# Side-chain recognition between a minibinder and a Fibrobacter acetyltransferase

A phenylalanine near the target's C terminus offers a binder two things: an aromatic ring to lean against and a backbone open to hydrogen bonding. The target is an acetyltransferase (GNAT) domain-containing protein from Fibrobacter, and its partner is a 74-residue minibinder. All structures and changes in binding here are computed, not measured.

Target sequence: MERIRLASDCTLYPIDKNTDLSSFCCGDEDLDDFFRNDAYLYSAQLLGKSYIAVTNTESPQIACAFTLSNDSIKSTMIPKSSRNRLERKVPNAKHTRTYPALLIGRLGVNGQFQRSGLHLGSQVIDYLISWFIHPDNKTGCRFMVVDAYNRPETINFHQKNGFRFLYSDENLEKEAFRVDSSQSLNTRMMYLDLIDFVS

Starting binder: DDDDDDDRVRIPGSEEDLEFIRLLRQARLLETAAEADRFRRENAETLELASELSPKQYSRIMKALENAREKDAR

Backbone model:
Amino acid sequence: MERIRLASDCTLYPIDKNTDLSSFCCGDEDLDDFFRNDAYLYSAQLLGKSYIAVTNTESPQIACAFTLSNDSIKSTMIPKSSRNRLERKVPNAKHTRTYPALLIGRLGVNGQFQRSGLHLGSQVIDYLISWFIHPDNKTGCRFMVVDAYNRPETINFHQKNGFRFLYSDENLEKEAFRVDSSQSLNTRMMYLDLIDFVS
Amino acid sequence: DDDDDDDRVRIPGSEEDLEFIRLLRQARLLETAAEADRFRRENAETLELASELSPKQYSRIMKALENAREKDAR
């Protein structure tokens, strides 16, 4: 499998009612089911927009899929230490209660492109950074956020791409979402500050 | 079906801008002088383009490499 650059060797399409996702299999049953069966309905309800990247080769293949939604970080809802870290570069932060954010709700790399040295998931992150810091955006967006599956490989992926936990301690996150302390969280909130990439 | 030609999502910015974003993101994660030296060697051509086309991003990448060296010196 040769080098594939998402930006130059793929074409990005929104998922609509006619999009054929039968060949998409990322190896996570919940993600595969979402993209095949739910993504269009989610967009029809204005809850998010899903996209596929398709290779520009003779035999086009779906390389990856992801879902984006508007979100926010409410500064008054997080512990002070997390708030201080989050707001370090924000001017006049004490007057701000909510920061606009982009949620990457789902991100899957099609199985044939995984473990290939292509790092397509990381390429999606870089692509989204470029997209959402661009002056042509119609709205403001300060942070990228994920609800990362609470398993080591998923957390490591996001950390290697510059995300950090919004709640430094899982128990603080459980308390914030009123989840019993004996339960493990299915996901952990993580964020990246887009201002770090604005030139 | 009739209006398929506008389904594409257009990428704002250049491919070089994406490469500079990647360099900055990766450089900020480095923690040792050896990693910074390897990074600089492996990305020499793209770093030269950054110095010419995006001096602000180049400066930020180089600062991140300096920070990695400072962590290692401790």
């Amino acid at each position: 499998m040769e080098r594939i650059r998402l930006a130059s060797d793929c074409t990005l399409y929104p998922i609509d009612k006619n999009t054929d996702l039968s060949s998409f299999c990322c190896g996570d049953e919940d993600l595969d089911d979402f993209f095949r069966n739910d993504a269009y309905l989610y967009s029809a309800q204005l809850l998010g927009k899903s996209y596929i990247a398709v290779t520009n080769t003779e035999s086009p293949q779906i390389a990856c899929a992801f879902t984006l939604s508007n979100d926010s970080i409410k500064s008054t809802m997080i512990p002070k230490s997390s708030r201080n870290r989050l707001e370090r570069k924000v001017p006049n932060a004490k007057h701000t209660r909510t920061y606009p954010a982009l949620l990457i709700g789902r991100l899957g790399v099609n199985g044939q492109f995984q473990r290939s040295g292509l790092h397509l998931g990381s390429q999606v992150i870089d692509y989204l950074i470029s997209w959402f810091i661009h002056p042509d955006n119609k709205t403001g967006c300060r942070f990228m956020v994920v609800d990362a599956y609470n398993r080591p490989e998923t957390i490591n992926f996001h950390q290697k791409n510059g995300f950090r936990f919004l709640y430094s301690d899982e128990n603080l996150e459980k308390e914030a979402f009123r989840v019993d302390s004996s339960q493990s969280l299915n996901t952990r909130m993580m964020y990246l500050d887009l201002i770090d990439f604005v030139s | 079906d009739d209006d398929d030609d506008d389904d594409r999502v257009r990428i704002p910015g250049s491919e070089e801008d994406l490469e500079f974003i990647r360099l900055l993101r990766q450089a900020r994660l480095l923690e040792t002088a050896a990693e910074a030296d390897r990074f600089r060697r492996e990305n020499a051509e793209t770093l030269e383009l950054a110095s010419e086309l995006s001096p602000k991003q180049y400066s930020r990448i180089m600062k991140a490499l300096e920070n990695a060296r400072e962590k290692d010196a401790r």

That phenylalanine, Phe197, meets the binder's first and third helices, while the binder's N-terminal loop follows a target strand. Each variant is compared with the working design, the best so far, and its mutations carry forward only if it does better.

## Met10 and Lys22

If methionine is introduced in place of Arg10 and lysine in place of Arg22, binding is predicted to weaken. Loop position 10 makes no lasting contact either way, and first-helix position 22 still only grazes target Asp126. The cost may be indirect, since binder Ile21 loses contact with target Asp126, and binder Arg60 with target Phe197.

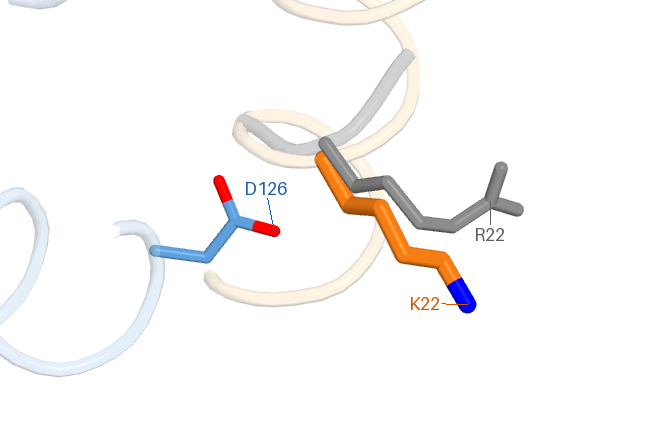
Lysine (orange) in place of Arg22 (gray), with target Asp126 (blue). Each close-up shows one of several predicted models, with close polar atoms joined by dashes; the text counts only contacts that most of the models share.

## Phe9 and His15

Predicted affinity with phenylalanine in place of Val9 and histidine in place of Glu15 is severely compromised. No reliable complex emerges. Val9 pairs its backbone with target Leu12 and nestles against target Tyr51 and Trp131, whereas Glu15 merely brushes target Ser8. Crowding by the new phenyl ring is a plausible cause.

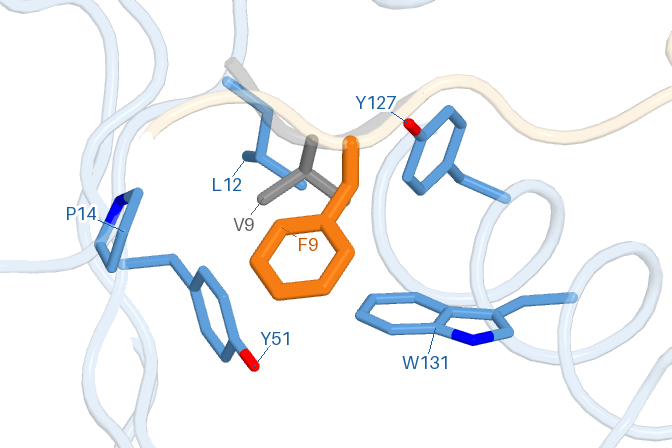
Phenylalanine in place of Val9, with target Leu12, Tyr51 and Trp131.

## Met12 and Lys29

In silico, methionine in place of Pro12 and lysine in place of Leu29 should lower affinity sharply. The binder's placement becomes uncertain. Pro12 rests on target His134 and may stiffen the loop, while Leu29 lies against target Lys160, which could repel an incoming lysine.

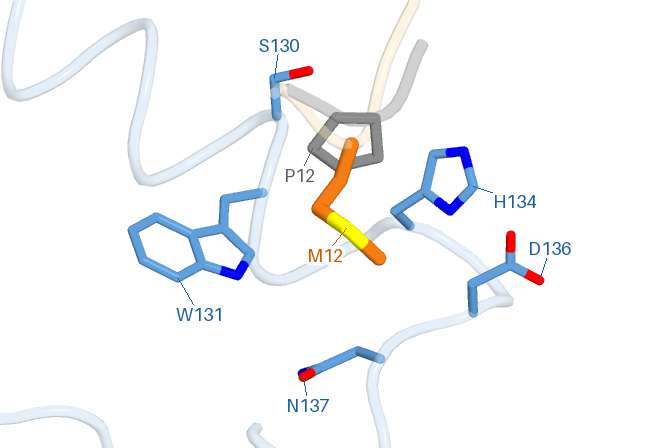
Methionine in place of Pro12, with target Trp131 and His134.

## Ile28 and Phe57

With isoleucine in place of Arg28 and phenylalanine in place of Gln57, modelled binding is judged about equivalent. Position 28 gives up its salt bridge to target Asp196, and position 57 its hydrogen bond to the backbone of target Phe197. Relief of repulsion from target Lys89 may compensate. Neither mutation is kept.

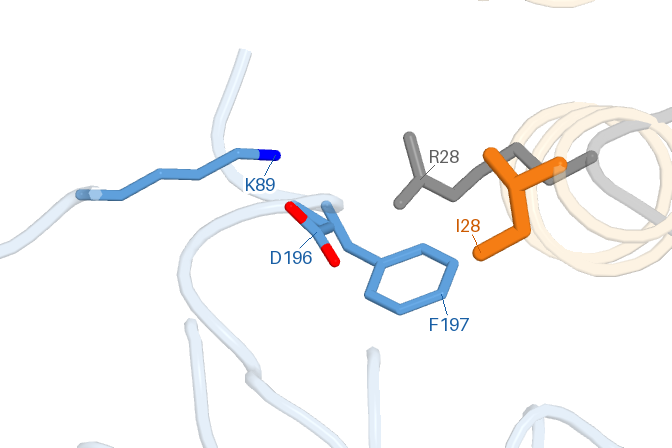
Isoleucine in place of Arg28, with target Lys89, Asp196 and Phe197.

## Met18, Leu21 and Pro56

Methionine in place of Leu18, leucine in place of Ile21 and proline in place of Lys56 are expected to leave the binder far less able to bind. No convincing arrangement appears. Leu18 and Ile21 fit against the target helix around Ser130, where shape may matter, and proline could distort the binder's third helix.

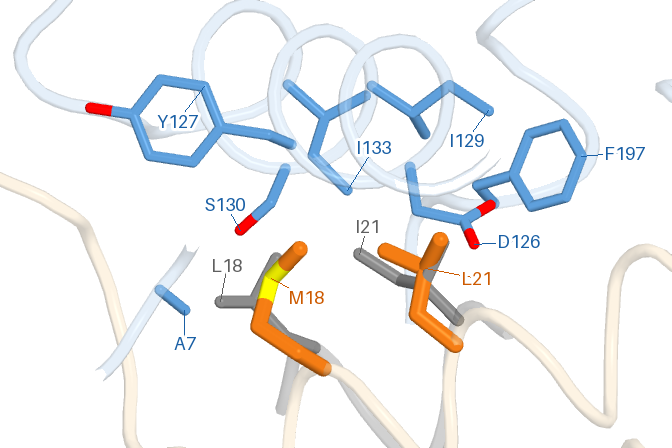
Leucine in place of Ile21 and methionine in place of Leu18, with target Tyr127, Ile129 and Ser130.

## Val8, Arg15 and Tyr21

The variant with valine in place of Arg8, arginine in place of Glu15 and tyrosine in place of Ile21 greatly underperforms the working design in predicted binding. Its contacts cannot be assigned. Ile21 sits among target Asp126, Ile129, Ser130 and Phe197, a space perhaps too small for tyrosine.

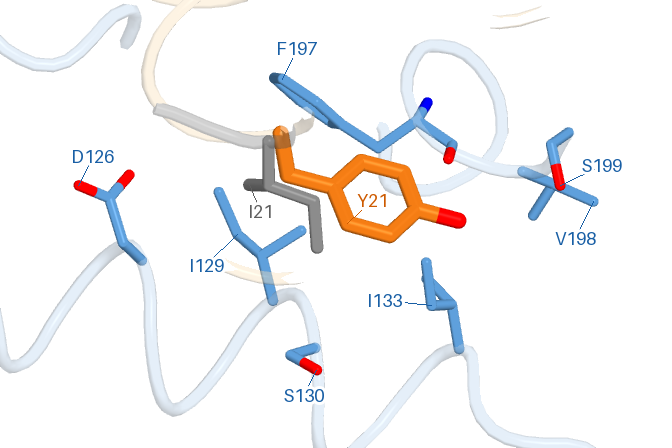
Tyrosine in place of Ile21, overlaid on the earlier pose, with target Ile129, Ser130 and Phe197.

## Asp19, Glu56 and Leu60

If the binder receives aspartate in place of Glu19, glutamate in place of Lys56 and leucine in place of Arg60, binding is predicted to improve. Asp19, in the first helix, forms a salt bridge with target Arg5 that the longer glutamate lacks. In the third helix, Glu56 and Leu60 touch target Ser199, and Arg60's hydrogen bonds to the target backbone disappear. The new bridge may outweigh that loss, though no mutation is tested alone. All three enter the working design.

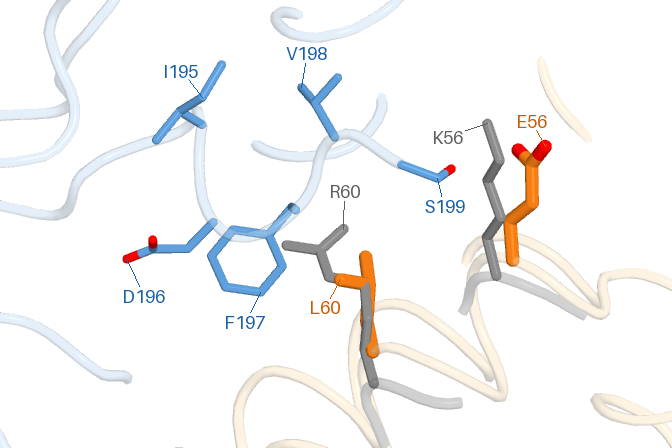
Leucine in place of Arg60 and glutamate in place of Lys56, with target Asp196, Phe197 and Ser199.

## Leu19, Tyr25 and Asp56

Computed affinity with leucine in place of Asp19, tyrosine in place of Arg25 and aspartate in place of Glu56 is badly compromised. The complex is poorly defined. Neutral side chains cannot reproduce the salt bridges from Asp19 to target Arg5 and from Arg25 to target Asp126, which probably contributes.

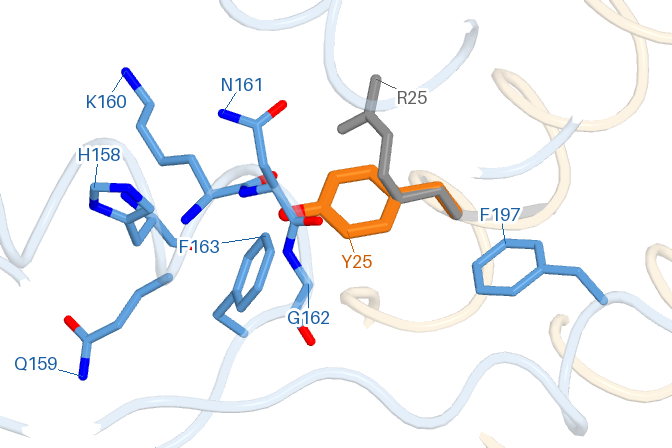
Tyrosine in place of Arg25, overlaid on the earlier pose, with target Lys160, Asn161 and Phe197.

## Met15 and Tyr57

By computation, methionine in place of Glu15 and tyrosine in place of Gln57 should raise affinity. Position 15 trades polar bonds with target Arg5 and Ser8 for packing against target Ala7 and Ser8. Gln57 by now scarcely reaches the target, whereas Tyr57 hydrogen-bonds to the backbone of target Phe197 and leans on target Ser199. Either nonpolar packing or tyrosine's longer reach could explain the gain. Both mutations are kept.

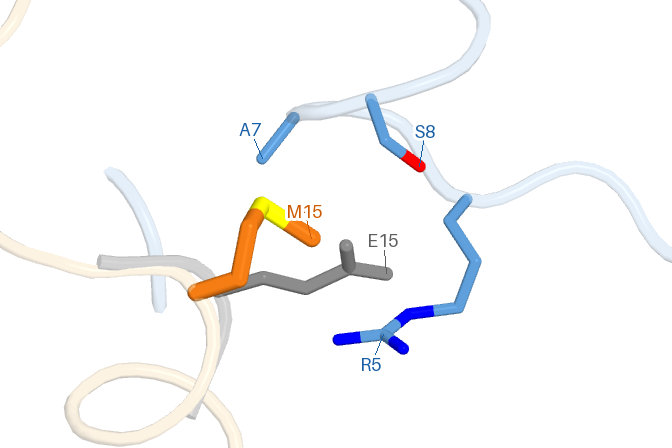
Methionine in place of Glu15, with target Arg5, Ala7 and Ser8.

## Tyr28, Tyr56 and Asn57

With tyrosine in place of both Arg28 and Glu56, and asparagine in place of Tyr57, modelled binding is judged far worse. No dependable structure results. Tyr28 cannot form a salt bridge with target Asp196, and Asn57 may be too short to reach the target backbone.

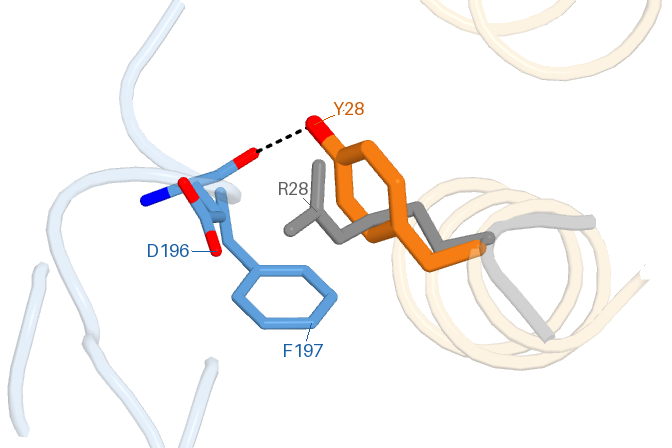
Tyrosine in place of Arg28, with target Asp196 and Phe197.

## Glu7, Phe18 and Phe60

Glutamate in place of Asp7 and phenylalanine in place of both Leu18 and Leu60 are predicted to leave the binder much less able to bind. Phe18 adds contacts with target Ala7 and Tyr127, and Phe60 settles on target Ser199. However, position 7 leaves target Tyr13, and binder Arg28 loses its salt bridge. The larger rings may gain local contact by disturbing the wider fit.

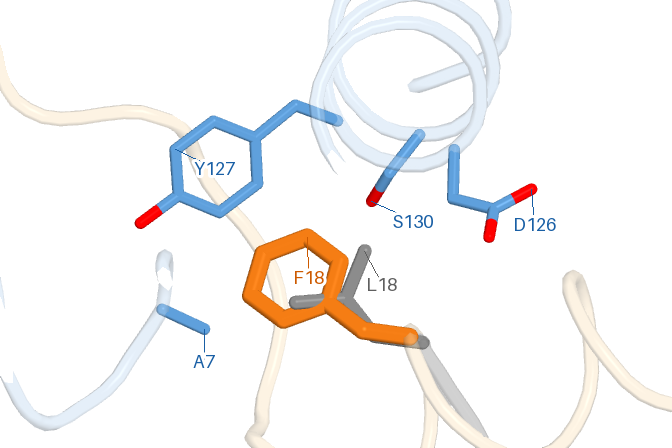
Phenylalanine in place of Leu18, with target Ala7, Tyr127 and Ser130.

## Thr11, Glu18 and Val28

The variant with threonine in place of Ile11, glutamate in place of Leu18 and valine in place of Arg28 falls far behind in predicted binding. Its position on the target is unclear. Ile11 covers target Tyr127 and Leu18 meets target Ser130, so polar replacements may be costly to bury.

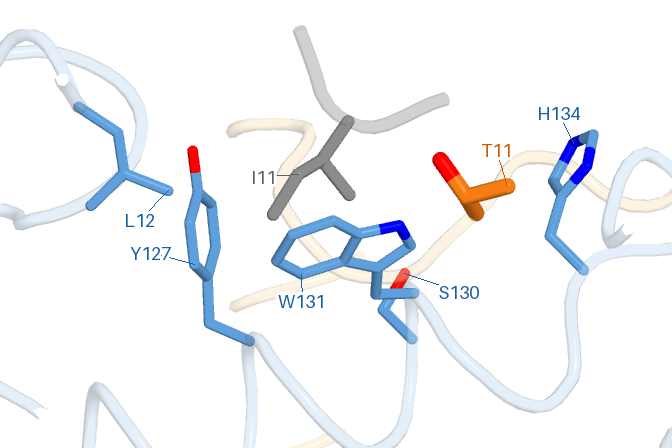
Threonine in place of Ile11, overlaid on the earlier pose, with target Leu12, Tyr127 and Trp131.

## Gln14 and Trp57

If glutamine stands in place of Ser14 and tryptophan in place of Tyr57, binding is expected to weaken. Loop position 14 stays clear of the target. Trp57 lies against target Phe197 but lacks tyrosine's hydrogen bond and its contact with target Ser199, suggesting that a larger ring does not make up for them.

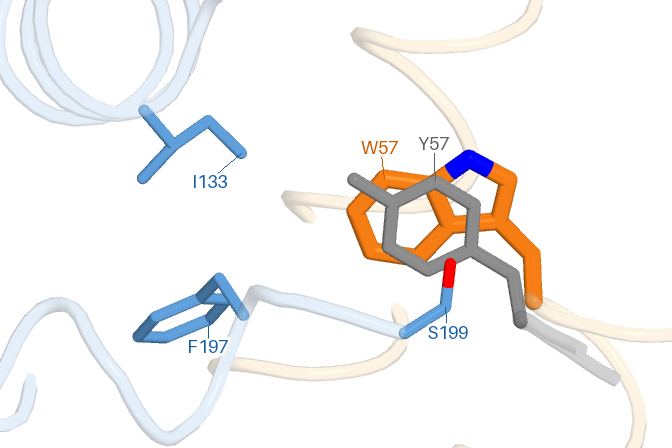
Tryptophan in place of Tyr57, with target Ile133, Phe197 and Ser199.

## Val8, Val28 and Arg73

Predicted affinity with valine in place of both Arg8 and Arg28, and arginine in place of Ala73, is compromised. Val8 preserves the contacts with target Thr11 and Tyr13, and position 73 remains outside the interface. Val28 loses both packing and charge pairing with target Asp196, the likeliest cost.

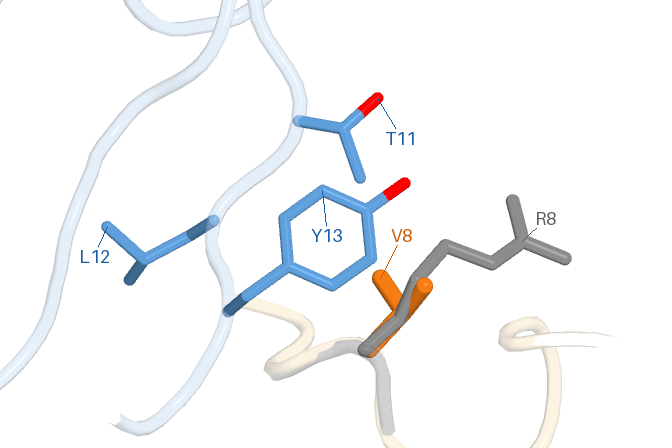
Valine in place of Arg8, with target Thr11, Leu12 and Tyr13.

## Glu6, Gln17 and Leu39

In silico, glutamate in place of Asp6, glutamine in place of Asp17 and leucine in place of Phe39 should raise affinity. None of the old residues steadily engages the target, and of the new ones only Gln17 skims target Ser130 and Ile133, so direct contacts explain little. In the binder's loop, Val9 gains contact with target Pro14, and Ile11 with target Leu12. All three mutations carry forward.

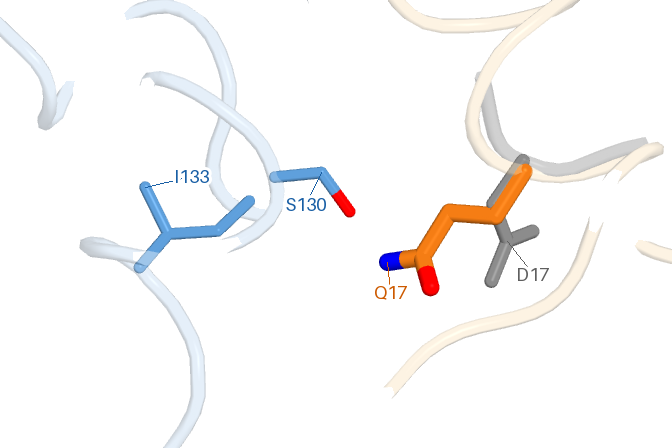
Glutamine in place of Asp17, with target Ser130 and Ile133.

## Met18, Glu19 and Lys67

With methionine in place of Leu18, glutamate in place of Asp19 and lysine in place of Asn67, computed binding is judged worse. Met18 keeps target Tyr127 but exchanges target Ser130 for Ala7, and position 67 stays unengaged. Glu19 loses the bridge to target Arg5 despite its unchanged charge, again suggesting that length matters here.

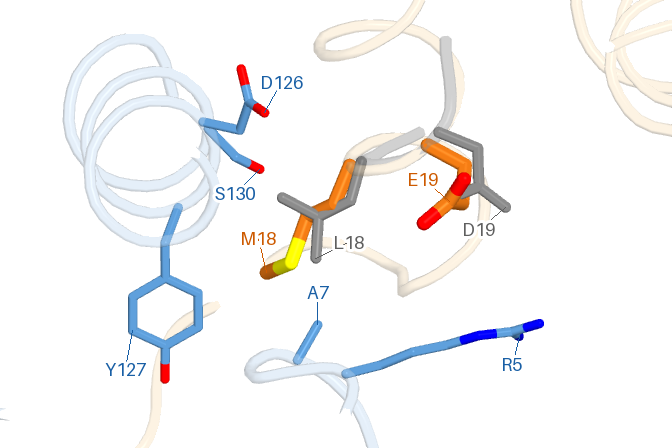
Methionine in place of Leu18 and glutamate in place of Asp19, with target Arg5, Ala7, Tyr127 and Ser130.

## Leu5 and Arg18

Leucine in place of Asp5 and arginine in place of Leu18 are expected to leave the binder far less able to bind. Leu5 forfeits a loop hydrogen bond to target Tyr13. Arg18 retains target Tyr127 but loses target Ser130, and its charge may be unwelcome where leucine fits.

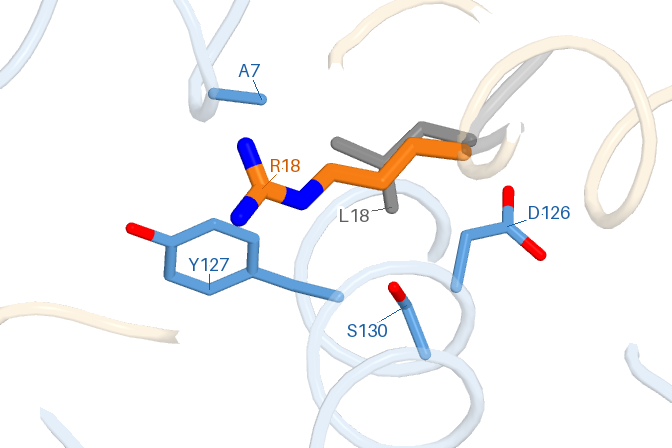
Arginine in place of Leu18, with target Asp126, Tyr127 and Ser130.

## Asn8, Tyr11 and His25

The variant with asparagine in place of Arg8, tyrosine in place of Ile11 and histidine in place of Arg25 trails the working design badly in predicted binding. It cannot be placed reliably. Tyrosine may overfill Ile11's niche among target Leu12, Tyr127 and Trp131. Histidine, short and mostly neutral, is unlikely to sustain Arg25's bonds to target Asp126, Lys160 and Asn161.

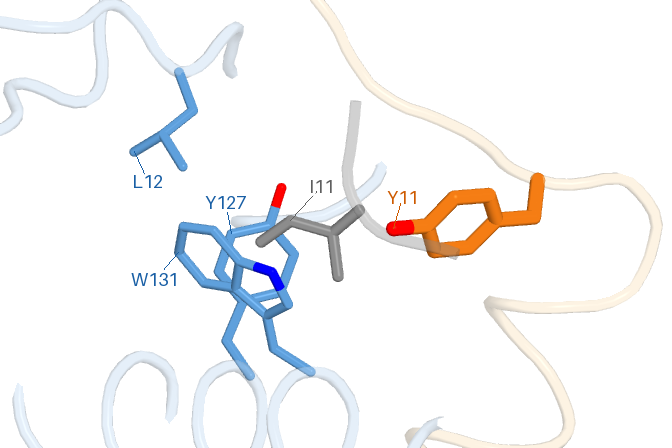
Tyrosine in place of Ile11, overlaid on the earlier pose, with target Leu12, Tyr127 and Trp131.

## The resulting design and the target's preferences

The best design carries Glu6, Met15, Gln17, Asp19, Leu39, Glu56, Tyr57 and Leu60. Its predicted binding is far better than the starting binder's, and its interface is modelled with confidence.

Final binder: DDDDDEDRVRIPGSMEQLDFIRLLRQARLLETAAEADRLRRENAETLELASELSPEYYSLIMKALENAREKDAR

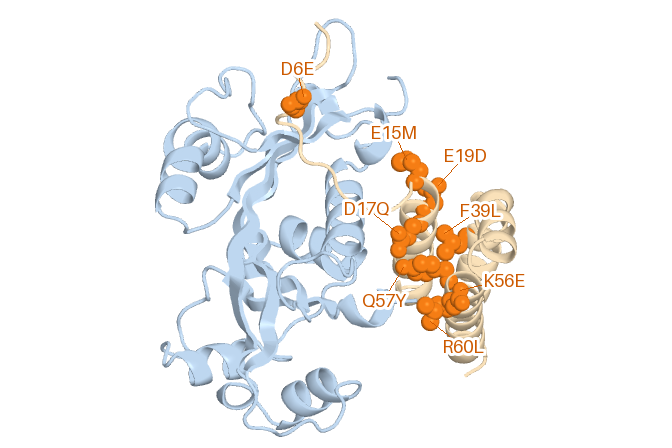
The final complex, with the target pale blue, the binder pale orange and the mutated side chains as orange spheres.

The predictions favor a loop that pairs with the target strand, setting compact nonpolar Val9 and Ile11 against target Leu12 and Trp131. Along the first helix they favor nonpolar Met15, Leu18 and Ile21, together with three charges: Asp19 for target Arg5, Arg25 for target Asp126 and Arg28 for target Asp196, although one variant loses the last without net cost. In the third helix they favor Tyr57, a hydrogen-bond donor long enough to reach the backbone of target Phe197.

They disfavor aromatic rings at binder positions 9, 11, 18, 21 and 25, either charge at 18, and a longer acid at 19. Because the mutations always arrive in groups, each preference remains an inference.